User: The target is a DUF7674 domain-containing protein from Bacteroidota.

Target sequence: MNQYEVADEIATALPEVKAEVSKIIYLKNPFALIRVVTRHTQKMVEQHNELRIDQCLKLIDRIYAKGDLLVRNAIENIFIFSLDHIVASCNSRDKDRLLAKIPLKLHTAYVNQVYRSGI

Starting nanobody, numbered sequentially along the chain: QVQLVESGGGLVQAGGSLRLSCAASGNIPSSEIVGWYRQTPGSQRELVATIVWSSSSSAGNTNYVDSVKGRFTISGDNAKNTVYLQMSSLKPEDTAVYYCNLIRFKTPYGPRGVYWGQGTQVTVSS

Computed backbone of the complex, before any changes:
């Protein structure tokens, strides 16, 4: 899955960001595409929109599973790196539900990132 | 720091059952993830199952990799500060060192962390 296929996946799953995705696709930058989804995920967490949170996480999971090296690097360096901030956006009651929605591949990516940092 | 100690591993025949335990030092705070991983020599640790820990209940949201769904069950016991992995219908390919871990997400009050136990060997003979 290249960046153009990623852009189509994002626009299909999250029609509300389609215009933003269309503006940035000509930049040929998968990091910019993943930033759109990452910011939208954070916004959905802040709004307590459980359905859209789940859809955002499943979208990232599909893109991570099928993406080329650049797309996978974009998810690791943008989405996974931001995951602490996304989780911190929850109140204590909503945090369990958010954590339960994290797909297993993204959970493993987070563990690997923390482990490699040596903290 | 959290210390994790696994126990319950051993030698079992195919089709058999084992229950692994992961005892944590002190209380596991709510909204943390406890996982079981396994590793064979020469491979990376593979995620097996996760549970989202809740301080008000031993029941939590669980997830499993497809290869163990229907055979393995992860559960928790708040009173014993312990997470379990019940393994049934064991196969030779389940042979591995099993590790529990705890993910602590970064908060304003503390750093993020991943904590591992020392591991317990599970050997499934044919």
């Amino acid at each position: 899955m290249n960046q153009y296929e990623v852009a189509d996946e994002i626009a299909t799953a999250l029609p509300e960001v389609k215009a933003e995705v269309s503006k940035i696709i000509y930049l040929k930058n998968p990091f910019a595409l993943i930033r759109v989804v990452t910011r939208h995920t954070q916004k959905m967490v802040e709004q307590h929109n459980e359905l859209r949170i789940d859809q955002c996480l499943k979208l990232i999971d599909r893109i991570y599973a099928k993406g080329d090296l650049l797309v996978r690097n974009a998810i690791e360096n943008i989405f996974i790196f931001s995951l602490d901030h996304i989780v911190a956006s929850c109140n204590s009651r909503d945090k369990d539900r958010l954590l339960a929605k994290i797909p297993l591949k993204l959970h493993t990516a987070y563990v690997n990132q923390v482990y490699r940092s040596g903290i | 720091q959290v210390q994790l100690v696994e126990s319950g591993g051993g030698l079992v025949q195919a089709g058999g059952s084992l229950r692994l335990s992961c005892a944590a030092s002190g209380n596991i705070p709510s909204s943390e993830i406890v996982g079981w991983y396994r590793q064979t020599p020469g491979s990376q640790r593979e995620l097996v199952a996760t549970i989202v820990w809740s301080s008000s209940s031993s029941a939590g949201n669980t997830n499993y990799v497809d290869s163990v769904k229907g055979r393995f069950t992860i559960s928790g016991d708040n009173a014993k500060n312990t997470v379990y992995l019940q393994m049934s219908s064991l196969k030779p390919e389940d042979t591995a060192v099993y590790y529990c871990n705890l993910i602590r997400f970064k908060t304003p009050y503390g750093p993020r962390g991943v904590y591992w136990g020392q591991g317990t060997q599970v050997t499934v003979s044919s």

All structures and binding effects discussed here are computed, not measured.

What does F105L do? The binder's Phe105, in CDR3, rests against the target's Leu83, Val87, Leu99 and Tyr110.

Reply: Predicted affinity decreases sharply, and the complex can no longer be modelled with confidence. Leucine is still hydrophobic, but it probably cannot fill this patch as the broad aromatic ring does. The starting design remains the running best.

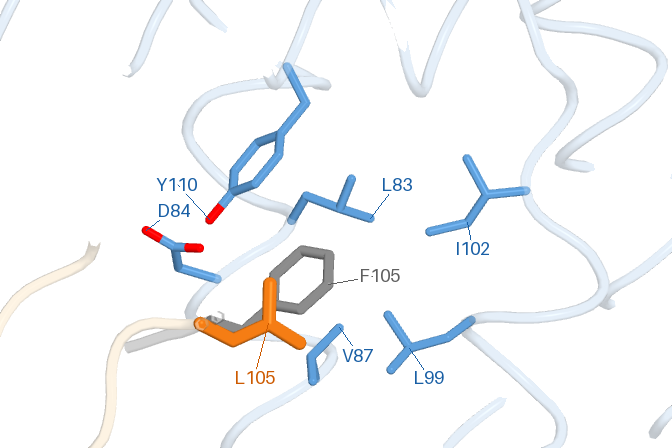
F105L near the target's Leu83, Val87, Leu99 and Tyr110, with the old side chain gray, the new one orange and target residues blue. Throughout, dashed lines are the polar contacts of just the one model drawn; the description keeps to bonds found in a majority of the models.

User: What about E32M in CDR1? Glu32 only grazes the target's Leu99.

Reply: Predicted affinity is essentially unchanged, so the substitution is not kept. Methionine also just brushes Leu99, and the backbone of the binder's Ser31 loses its hydrogen bond to the target's Asp96. Position 32 seems too peripheral for a hydrophobic side chain to add much.

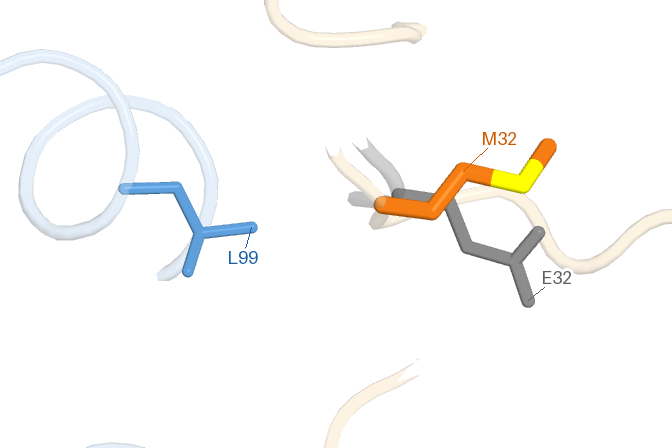
E32M beside the target's Leu99.

User: The binder's Val114, in CDR3, touches the target's Val111 and the target's own Val114. How does V114E fare?

Reply: There is a large decrease in predicted affinity, with no reliable binding geometry. A likely cause is the cost of burying a carboxylate against valines, which cannot compensate for its charge.

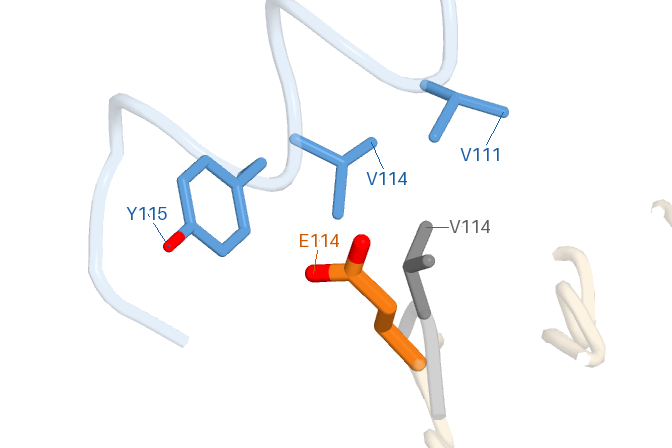
V114E with the target's Val111, Val114 and Tyr115.

User: And V114A, facing those same target valines?

Reply: Predicted affinity increases, and this design becomes the running best. Alanine touches the target's Val114 but not Val111, and the binder's Ile103 now reaches the target's Val114 too. Meanwhile, the target's His107 loses its contact with Ile103 and its hydrogen bond to the binder's Tyr37, and the bond from the Ser31 backbone to the target's Asp96 disappears. The contacts alone do not explain the gain, though a smaller nonpolar residue may let CDR3 settle more comfortably against the helix.

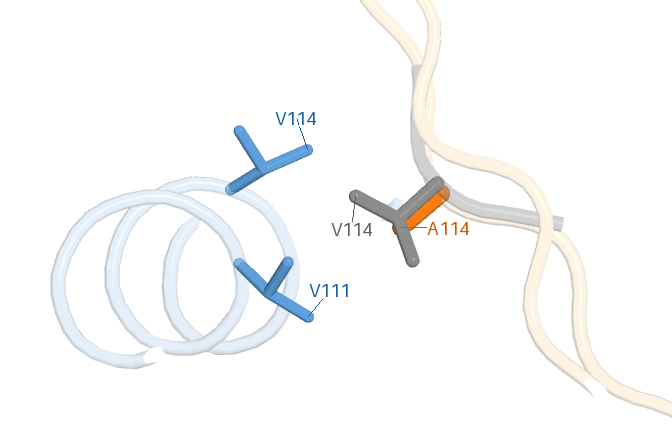
V114A opposite the target's Val111 and Val114.

User: With Ala114 in place, what does K106R do? Lys106, in CDR3, lies against the target's Asp84 and hydrogen-bonds to it through the backbone.

Reply: It decreases predicted affinity, so lysine stays. Arginine keeps both interactions, and the binder's Arg112 even gains a hydrogen bond to the target's Ser117. No lost contact accounts for the result; perhaps the bulkier guanidinium group fits less well.

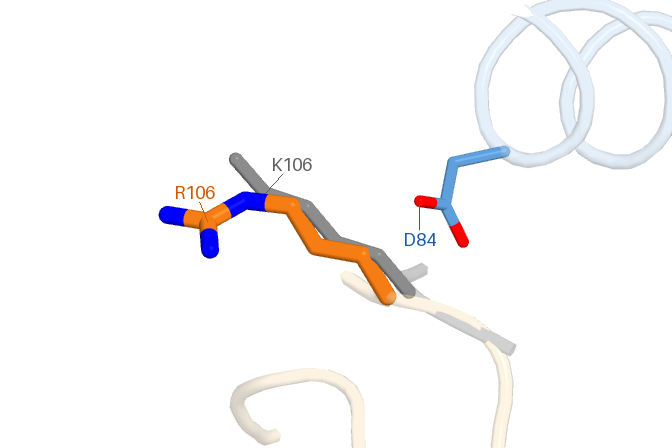
K106R next to the target's Asp84.

User: Asn101, at the start of CDR3, makes only marginal contact with the target's Val111. What happens with N101G?

Reply: Predicted affinity decreases steeply. Glycine has no lasting contact with the target, and the binder's Ile103 and Ala114 both come off the target's Val114. Ile103 and Tyr37 regain the target's His107, and the Ser31 backbone bonds to the target's Lys95, but these do not compensate. Asn101 may support the shape of the loop, which a flexible glycine would loosen.

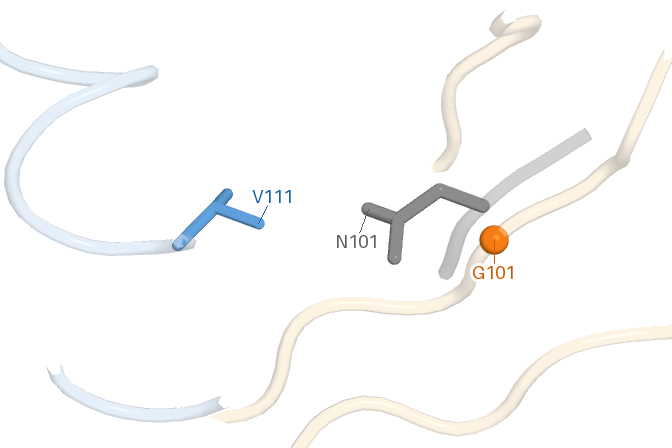
N101G near the target's Val111.

User: What about K106Y, replacing the lysine that meets the target's Asp84?

Reply: The decrease in predicted affinity is large, and no dependable arrangement of the complex emerges. Tyrosine removes a positive charge near the aspartate and adds a rigid ring, either of which could disturb this part of CDR3.

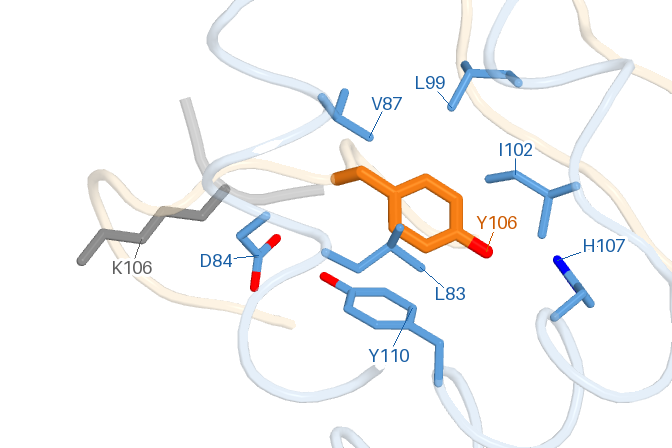
The K106Y variant laid onto the earlier design's pose, with target residues including Asp84, Val87 and Tyr110.

User: In CDR1, Ser31 sits against the target's Lys95 and hydrogen-bonds to Asp96. How does S31I compare?

Reply: Predicted affinity decreases relative to the running best. Isoleucine only skims the target's Ser92, Lys95, Asp96 and Leu99, and the hydrogen bond is gone. This charged stretch appears to suit a small hydroxyl better than a branched hydrocarbon.

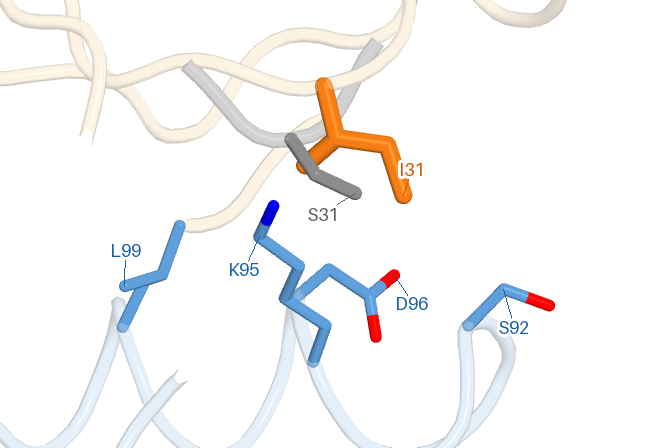
S31I among the target's Ser92, Lys95, Asp96 and Leu99.

User: And S31G, at that same serine beside the target's Lys95 and Asp96?

Reply: Here predicted affinity decreases greatly, and the binder's placement becomes uncertain. Like isoleucine, glycine has no hydroxyl to offer Asp96. It also gives up side-chain packing and may make CDR1 more mobile.

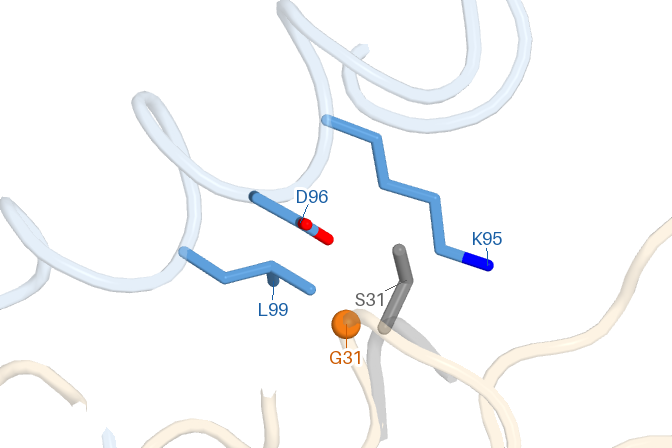
S31G with the target's Lys95, Asp96 and Leu99.

User: The binder's Ile103, in CDR3, nestles against the target's Tyr110, Val111 and Val114. What does I103W do?

Reply: It brings a large decrease in predicted affinity and leaves no trustworthy model of the complex. The site is hydrophobic, but an indole is probably too big for the space between loop and helix.

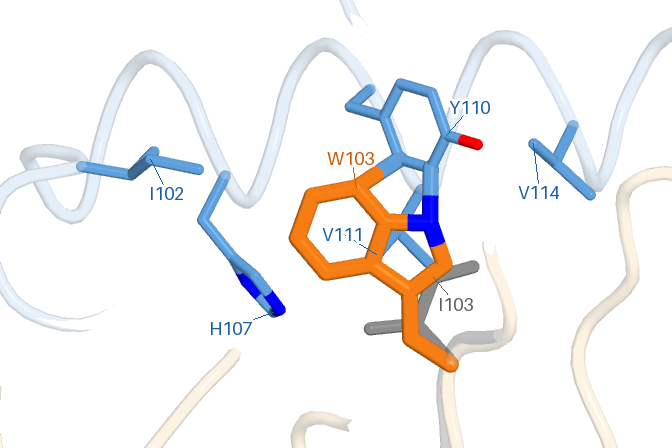
I103W against the target's His107, Tyr110, Val111 and Val114.

User: How about I103Y, against the same tyrosine and valines of the target?

Reply: Again predicted affinity decreases sharply, without a well-defined binding mode. Together with tryptophan, this suggests that large, rigid rings do not fit here. Ile103 stays.

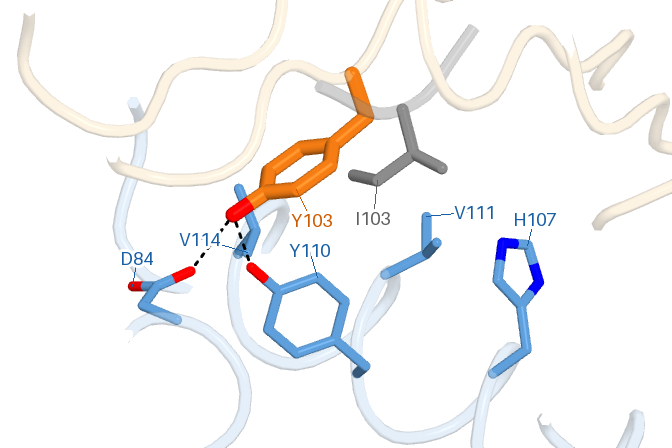
I103Y with target residues including His107, Tyr110, Val111 and Val114.

User: Ile33, in CDR1, contacts the target's Leu99 and His107. What is the effect of I33V?

Reply: Predicted affinity increases, making the design with V114A+I33V the running best. Valine touches the same Leu99 and His107, so the contacts offer no clear explanation. Dropping a methylene group may ease crowding while preserving a branched, nonpolar surface.

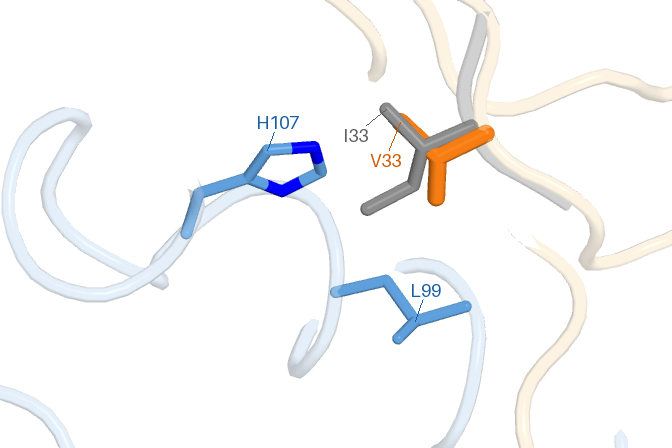
I33V beside the target's Leu99 and His107.

User: On that background, what about I103L? The isoleucine still meets the target's Tyr110, Val111 and Val114.

Reply: Predicted affinity holds about level, and the running best keeps isoleucine. Leucine retains Tyr110 and Val111 and trades the target's Val114 for His107, while the binder's Thr50 loses touch with His107. The site seems to tolerate different branching in an aliphatic side chain of the same size.

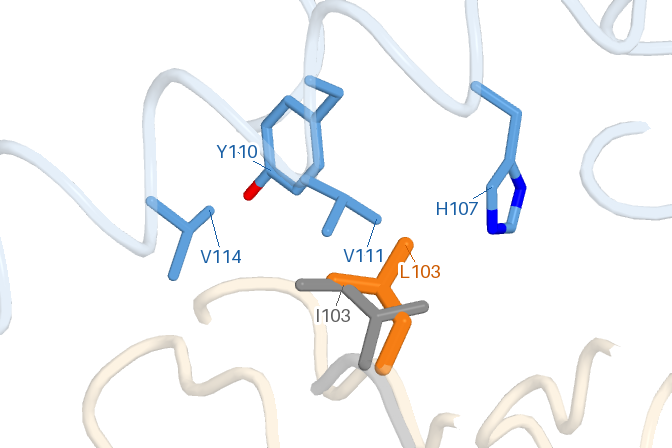
I103L with the target's His107, Tyr110, Val111 and Val114.

User: What does K106R do now that Val33 is present? Lys106 has the same packing and backbone bond with the target's Asp84.

Reply: Predicted affinity decreases on this background too. Arginine again preserves both interactions, leaving the cause unclear, but positive charge alone is apparently not enough to match lysine.

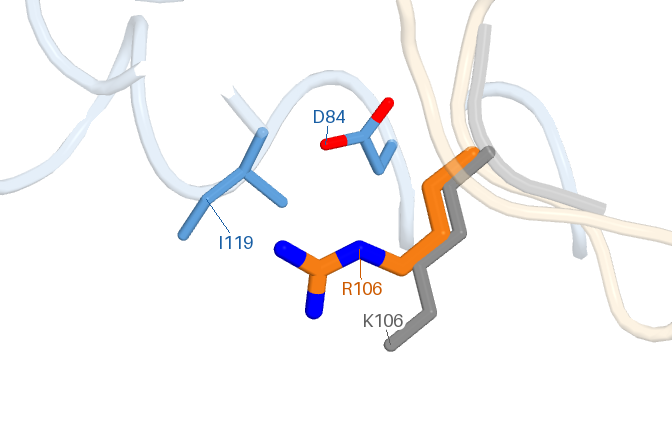
K106R with the target's Asp84 and Ile119.

User: And K106E, at that lysine next to the target's Asp84?

Reply: A large decrease in predicted affinity follows. The backbone hydrogen bond and packing survive, but glutamate puts a negative charge close to Asp84, and repulsion is the likely penalty. Taken with arginine and tyrosine, this points to a preference for a slender, positive side chain.

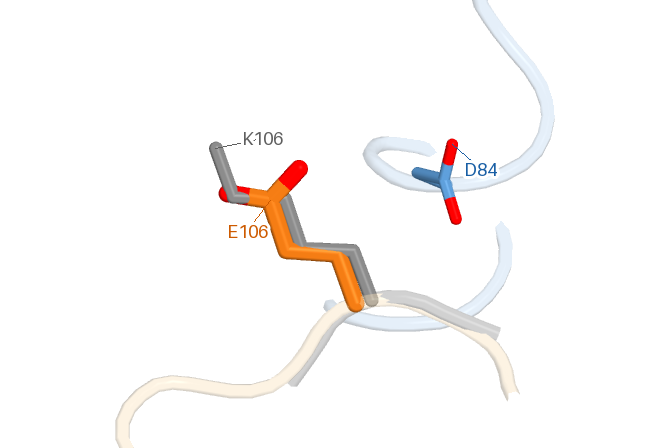
K106E beside the target's Asp84.

User: What happens with I103N, where isoleucine lies on the target's Tyr110, Val111 and Val114?

Reply: Predicted affinity decreases, so the substitution is not carried forward. Asparagine hydrogen-bonds to the target's His107 and keeps Tyr110 and Val111, but loses the target's Val114. Elsewhere, the binder's Val65 picks up the target's Leu104, and Thr50 leaves His107. Leucine lost the same contacts at little cost, so the likelier problem is a polar amide in a largely nonpolar site.

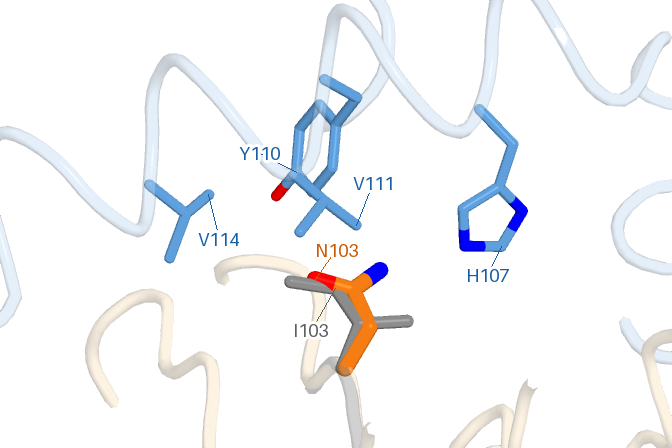
I103N with the target's His107, Tyr110, Val111 and Val114.

User: Which design is best overall?

Reply: The one carrying I33V+V114A. Its predicted affinity increases greatly over the starting nanobody, and its interface is modelled with confidence.

Final sequence: QVQLVESGGGLVQAGGSLRLSCAASGNIPSSEVVGWYRQTPGSQRELVATIVWSSSSSAGNTNYVDSVKGRFTISGDNAKNTVYLQMSSLKPEDTAVYYCNLIRFKTPYGPRGAYWGQGTQVTVSS

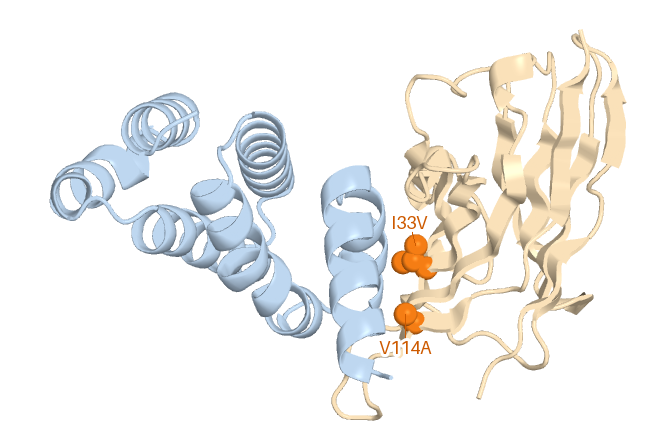
The whole final complex, with the target pale blue, the binder pale orange and the side chains that differ from the start as orange spheres.

User: What does this target want from a binder?

Reply: The predictions favor a closely fitted nonpolar center, supplied largely by CDR3. That means an aromatic Phe105 against the target's Val87, Leu99 and Tyr110, and isoleucine or leucine at binder position 103 against Tyr110 and Val111. Small nonpolar residues suit the flanks: Ala114 against the target's Val114 and Tyr115, and Val33 against Leu99 and His107.

Around this center, they favor polar partners for the target's aspartates: Ser31 hydrogen-bonding to Asp96, and Lys106 beside Asp84, which also forms a salt bridge with the binder's Arg112. Asn101 is worth keeping, possibly for loop shape. The binder's Leu47, Thr50, Val52 and Asn63 extend the modelled interface over the target's Asp96 to His107 stretch, though their importance is untested.

On the binder, the predictions argue against glutamate at 106 or 114, arginine or tyrosine at 106, large rings or a polar amide at 103, leucine at 105, glycine at 101, and removing the hydroxyl at 31.